# Editing a minibinder against an arginine repressor

The target was the arginine repressor of a Planctomycetota bacterium, possibly a single domain of it. Proteins of this family regulate the genes of arginine metabolism.

Target sequence: MSGRVRRQQVIAEILSRRPVASQEDLRACLHDRGIGVTQATLSRDLREIGALKTMRGYQLPSENGAGALGGTNGTPKPSPLSRALAGFVTSVEPAGNIIVLHTGPGHAQLVALEIDRAGMSGVVGCLAGDDTVFLAVTAIPRAREITREMRRMAELIDPSGAPR

Starting 90-residue minibinder: MSALEEVVRRLEEELGIRVELLSVRYGRRYAELTYRAEEDGVPVILKTELRKANPERSWERFIRALQKHLEALVGFIAYLIRRKLRRARR

Backbone model:
Amino acid sequence: MSGRVRRQQVIAEILSRRPVASQEDLRACLHDRGIGVTQATLSRDLREIGALKTMRGYQLPSENGAGALGGTNGTPKPSPLSRALAGFVTSVEPAGNIIVLHTGPGHAQLVALEIDRAGMSGVVGCLAGDDTVFLAVTAIPRAREITREMRRMAELIDPSGAPR
Amino acid sequence: MSALEEVVRRLEEELGIRVELLSVRYGRRYAELTYRAEEDGVPVILKTELRKANPERSWERFIRALQKHLEALVGFIAYLIRRKLRRARR
């Protein structure tokens, strides 16, 4: 098996677990596994395996299609993150490249778990208390995007009245 | 000084009370961090879950990345401790 094929299998394995925010982050993941690759080589690898750059970062389109389009059982299902945000989050407030989510008591850890599982690009990590989640984001414009999306999923802002 | 020691030092400064990091339990996906704070003889325990978005990243590299957010992180933990103290005094 060629080194290229093996490297591409590792990339696909990483992306099968979650989207990755940038090629730089993916190079770091590969480096941590003992695989060195130039940016140019990585870009070619991503194209060859069919990876897509989405709002969530790089990911493979080879999922069964159910997750990207919602449910498959006749009615669309909200994602687990959407359900957690709509069910338990009472506010989403940005502060620069930080986002603070308030929940009801005892729900912050579930919300943080679903944020972690969603694999949102640009998120460094989060800290959950009992009723509040702190979300660290790499850049202010990205934090604004995430805030808008989370408020929409939590049904906190009328889309017609939302800030840009 | 480690990043977590610096967090505790800044917490004591901001809150004006004694704060201790009782434990850190590192797992693959998240770490459980437990703080003890005490005000006017009233102790509180704050348990938190810190999650790194990239599970393949080492904890050392992740904590270094969090240093860019240190002031906000300290402010957030201080806020949680104040809420715990306020609830304990009712």

The target site centered on strands carrying V124 to A128, I98, F134 and A136. Beside this largely nonpolar surface lay a helix bearing Q109 and D116 and a loop bearing D130 and D131. The starting binder met it with its third strand, its second and third helices and nearby loops.

All structures and binding effects described here were predicted by a model, and none is an experimental finding. Each step applied a pair of binder edits to the best design so far.

## Step 1: R57→V + F62→I

Predicted binding was reduced. Binder R57, in a loop, had made no lasting target contact, whereas F62 in the second helix had rested against target V124 and G125. Glycine leaves a strand's backbone exposed, and isoleucine may have covered it less well than a flat ring. The variant could not be placed reliably on the target, so its new contacts were unknown.

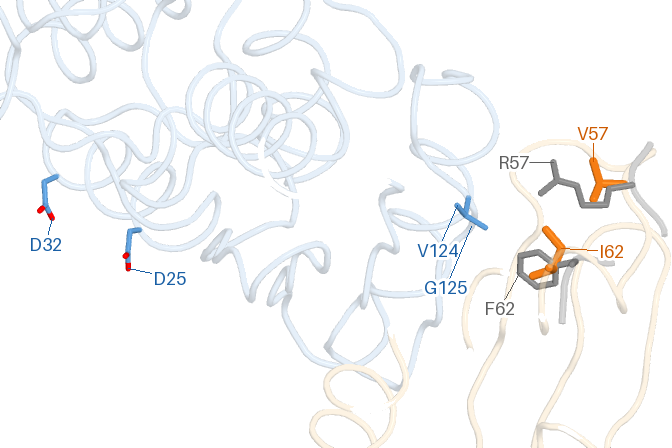
F62→I and R57→V are shown with target D25, D32, V124 and G125, with old side chains in gray, new ones in orange and target residues in blue. Throughout, dashed lines are the polar contacts of just the one model drawn; the description keeps to bonds found in a majority of the models.

## Step 2: L66→V + Y79→K

This pair was inferior by the computed score and gave no dependable complex. Binder L66, in the second helix, had only grazed target V124 and A136, as Y79 in the third helix had grazed target H102 and T132. Such faint contacts explained little, although valine shortens the reach and suits a helix less well than leucine.

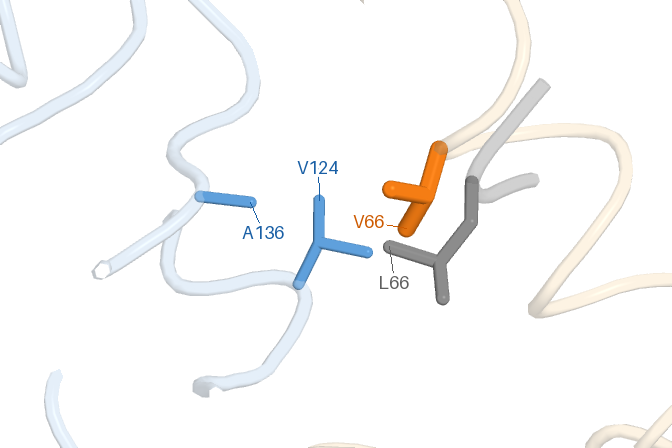
L66→V is shown with target V124 and A136.

## Step 3: E49→N + L73→K

The edits reduced predicted binding, and the binder's position became uncertain. Its E49, in the third strand, had packed against target Q109 and formed a backbone hydrogen bond with target A128. Its L73, in the third helix, had leaned on target F134. Lysine would bring a charge to that nonpolar surface, while asparagine might have weakened the strand.

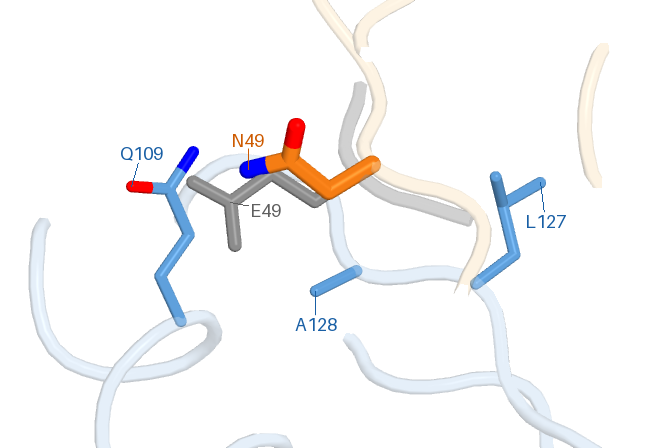
E49→N is shown near target Q109, L127 and A128, with the variant overlaid on the earlier design's pose.

## Step 4: R61→H + R83→W

Predicted binding was reduced, with no clear binding mode. Binder R61, in the second helix, had no regular target partner. R83, in the third, had formed a salt bridge with target D131 and a hydrogen bond with target T132. Tryptophan cannot supply the positive charge, making that edit the likelier cause.

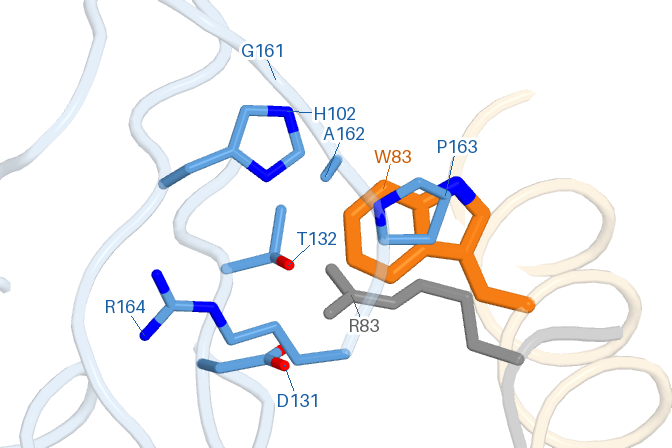
R83→W is shown with target H102, D131, T132 and G161 to R164.

## Step 5: E49→A + A72→L

The variant scored as inferior, and its placement was unresolved. Alanine at binder position 49 removed most of the side chain that had met target Q109. Binder A72, between the second and third helices, had sat against target I98 and F134. Leucine matches their chemistry but may have been too large for the space.

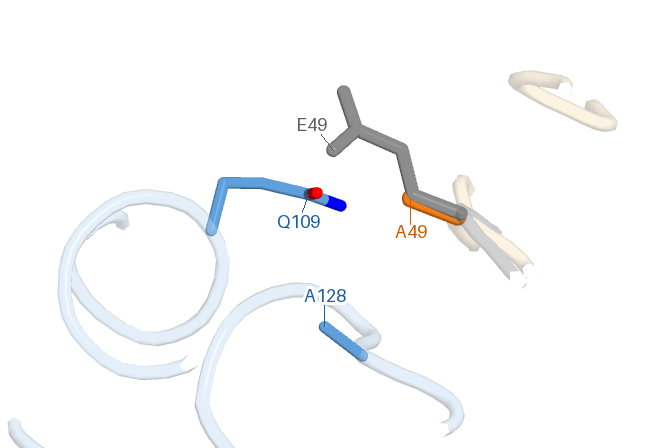
E49→A is shown with target Q109 and A128.

## Step 6: A53→V + A65→D

These edits reduced predicted binding and left no credible pose. Binder A53, just beyond the third strand, had touched target V123 and V124 and hydrogen-bonded to V124 backbone to backbone. A branched side chain could have crowded this close approach. Binder A65 had no consistent target contact, but aspartate there might have destabilized the second helix.

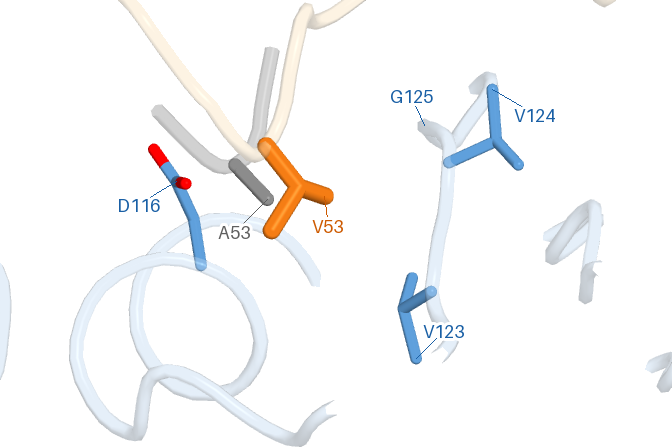
A53→V is shown with target D116, V123, V124 and G125.

## Step 7: A53→T + I77→M

Predicted binding was reduced, and the model settled on no firm arrangement. Threonine branches close to the backbone, as valine does, so it may also have crowded target V123 and V124. Binder I77, in the third helix, had packed against target L127. Methionine kept its nonpolar character but changed its shape, and the two effects could not be separated.

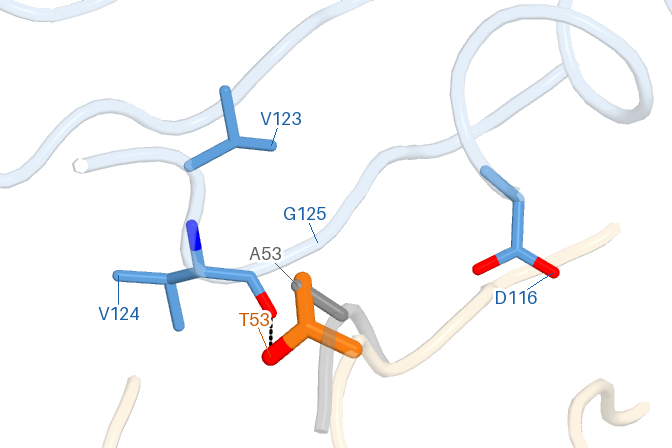
A53→T is shown with target D116, V123, V124 and G125.

## Step 8: A53→T + F62→W

By the score, this combination was inferior, again without a trustworthy complex. Both edits enlarged binder side chains that had rested on target V124. Tryptophan kept position 62 aromatic, but the added bulk at either position may have held the binder away from the target strand.

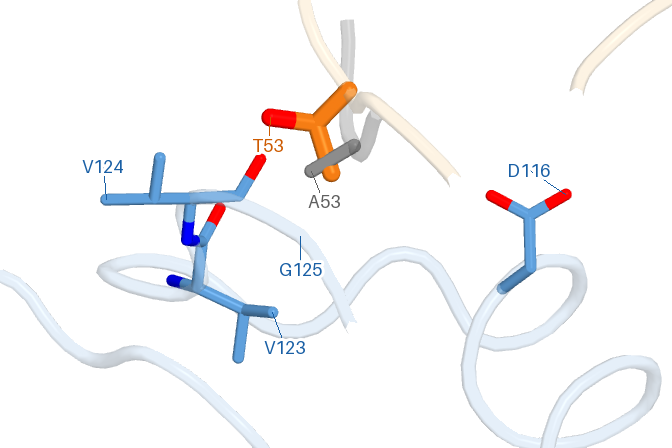
A53→T is shown near target D116, V123, V124 and G125, with the variant overlaid on the earlier design's pose.

## Step 9: F62→I + L73→I

The two isoleucines reduced predicted binding and left the docking in doubt. Binder F62 had covered target V124 and G125, and binder L73 had met target F134. Both positions stayed hydrophobic, suggesting that shape or helix preference mattered too: isoleucine branches nearer the backbone than either original residue.

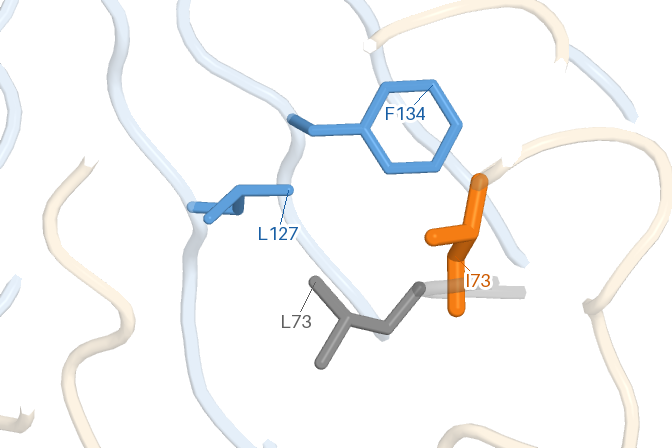
L73→I is shown with target L127 and F134.

## Step 10: R29→I + F76→L

Predicted binding was reduced, and no pose could be trusted. Isoleucine removed the charge with which binder loop residue R29 had formed a salt bridge to target D116. Leucine replaced the ring of binder F76, in the third helix, which had spanned target L127, T132, V133 and F134. The lost salt bridge was a plausible cause, though it was not tested alone.

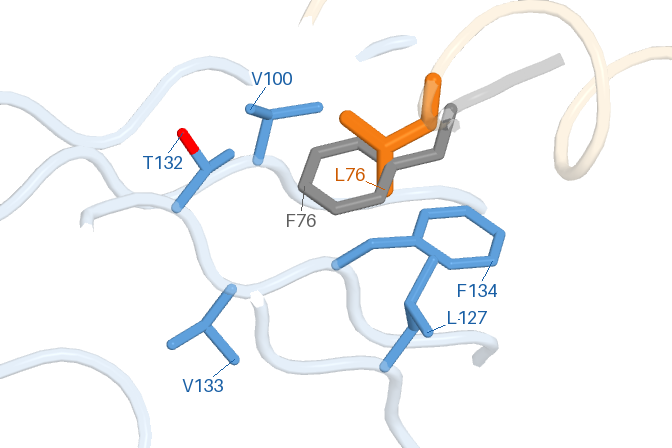
F76→L is shown with target V100, L127, T132, V133 and F134.

## Step 11: E49→L + R87→Y

The result was inferior by the score, with an uncertain interface. Binder R87, near the end of the third helix, had paired with target D131, an attraction that neutral tyrosine cannot reproduce. Leucine at binder position 49 also offered a purely nonpolar side chain to polar target Q109.

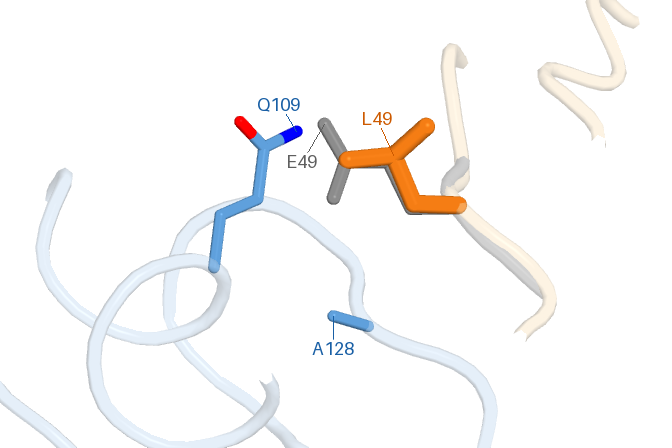
E49→L is shown near target Q109 and A128, with the variant overlaid on the earlier design's pose.

## Step 12: K47→H + N54→W

Predicted binding was essentially unchanged. In the binder's third strand, H47 brushed target A128 and G129 just as K47 had. Loop position 54 made no sustained target contact as either asparagine or tryptophan. Binder F76 lost its contact with target V133, at little apparent cost. Both edited positions seemed peripheral, and the edits were not kept.

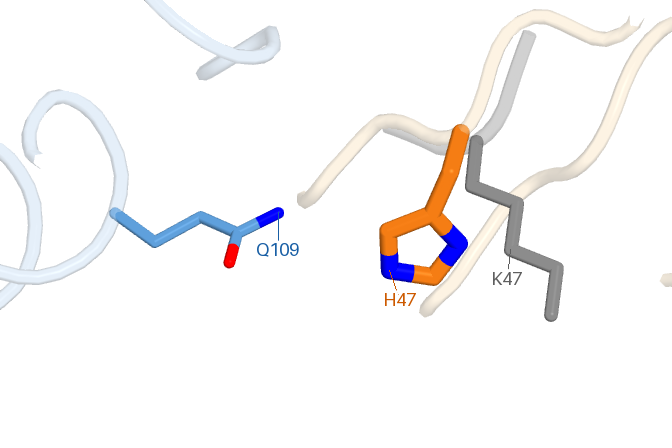
K47→H is shown with target Q109.

## Step 13: E49→Q + F62→L

This pairing reduced predicted binding, and the complex was poorly defined. Glutamine kept the length of binder E49 beside target Q109 but removed its charge. Leucine took away the binder's ring over target V124 and G125. Either could have mattered, and the starting design remained the best design so far.

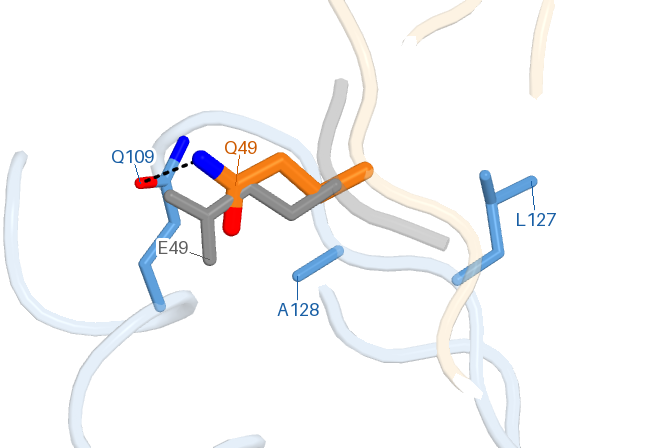
E49→Q is shown with target Q109, L127 and A128.

## Step 14: L66→M + A72→G

Predicted binding was greatly improved. Binder M66 packed against target A136, which leucine had scarcely reached. G72 gave up alanine's contacts with target I98 and F134, and the binder's third helix rearranged its packing. Its F76 gained target I98 and lost T132 and V133, its Y79 and L80 gained target F134, and its I77 left target L127.

A longer, unbranched side chain at 66 and extra room or flexibility at 72 may have let the helices settle more closely. That reading also fitted the poorer results with V66 and L72, although neither edit was isolated. Both were carried forward in the new best design so far.

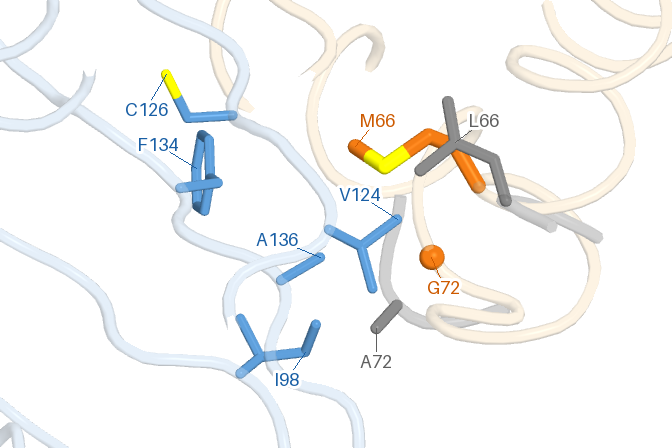
L66→M and A72→G are shown with target I98, V124, C126, F134 and A136.

## Step 15: R57→I + F76→G

Predicted binding improved on that of the step 14 design. Binder R57 had by then been lightly touching target V124, whereas I57 made no persistent contact. F76 had packed against target I98 and F134, whereas G76 only skimmed target L127 and F134. The gains came elsewhere: binder M66 reached target G125, H69 reached target V124, and I77 returned to target L127.

Removing the ring may have let neighboring residues approach the target, though the edit at 57 could also have contributed. The smaller reduction to leucine in step 10 had come in a different background and with the loss of R29. Both edits were kept.

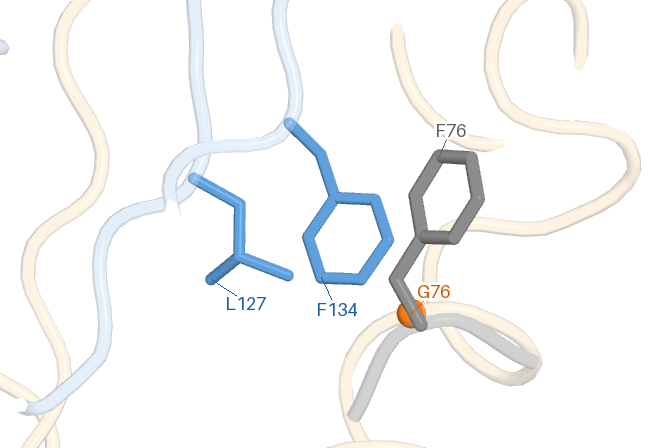
F76→G is shown near target L127 and F134, with the previous binder overlaid on the new pose.

## The final design

The best design overall carried R57→I + L66→M + A72→G + F76→G. Its predicted binding was greatly improved over the start, and its interface was modelled with confidence.

Final sequence: MSALEEVVRRLEEELGIRVELLSVRYGRRYAELTYRAEEDGVPVILKTELRKANPEISWERFIRAMQKHLEGLVGGIAYLIRRKLRRARR

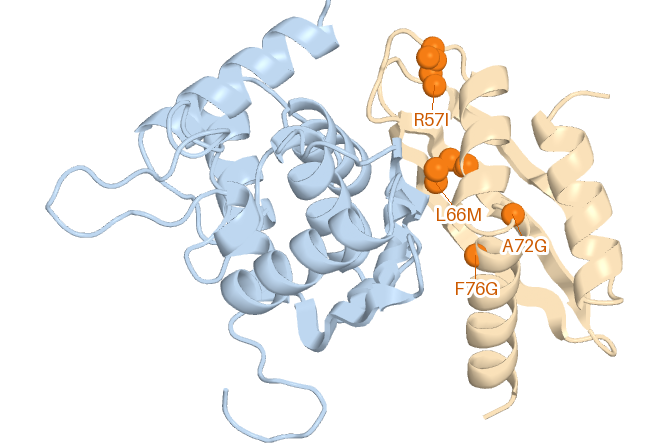
The whole final complex is shown with the target in pale blue, the binder in pale orange and side chains that differ from the start as orange spheres.

## What the predictions favored

The predictions favored a binder strand paired with the target's, through backbone hydrogen bonds from binder E49, R51 and A53 to target A128, C126 and V124. Designs fared best with glutamate at 49, a small alanine at 53 and phenylalanine at 62. Every replacement tried at those positions came in an inferior variant, though always alongside another edit.

Over the nonpolar surface, the favored pattern combined hydrophobic side chains with glycines at binder positions 72 and 76. Binder M66 covered target G125, C126 and A136, and binder L70 met target I98. Binder T48, L50, L73, I77 and L80 gathered around target L127, while binder Y79 and L80 met target F134, with Y79 also hydrogen-bonding to target H102.

At the acidic edges, the predictions favored arginines: binder R29 and R51 against target D116, R83 against target D131, and R87 against target D130 and D131. They argued against removing these charges where that was tried, placing a charge at 73, or adding bulk at 53 or 72.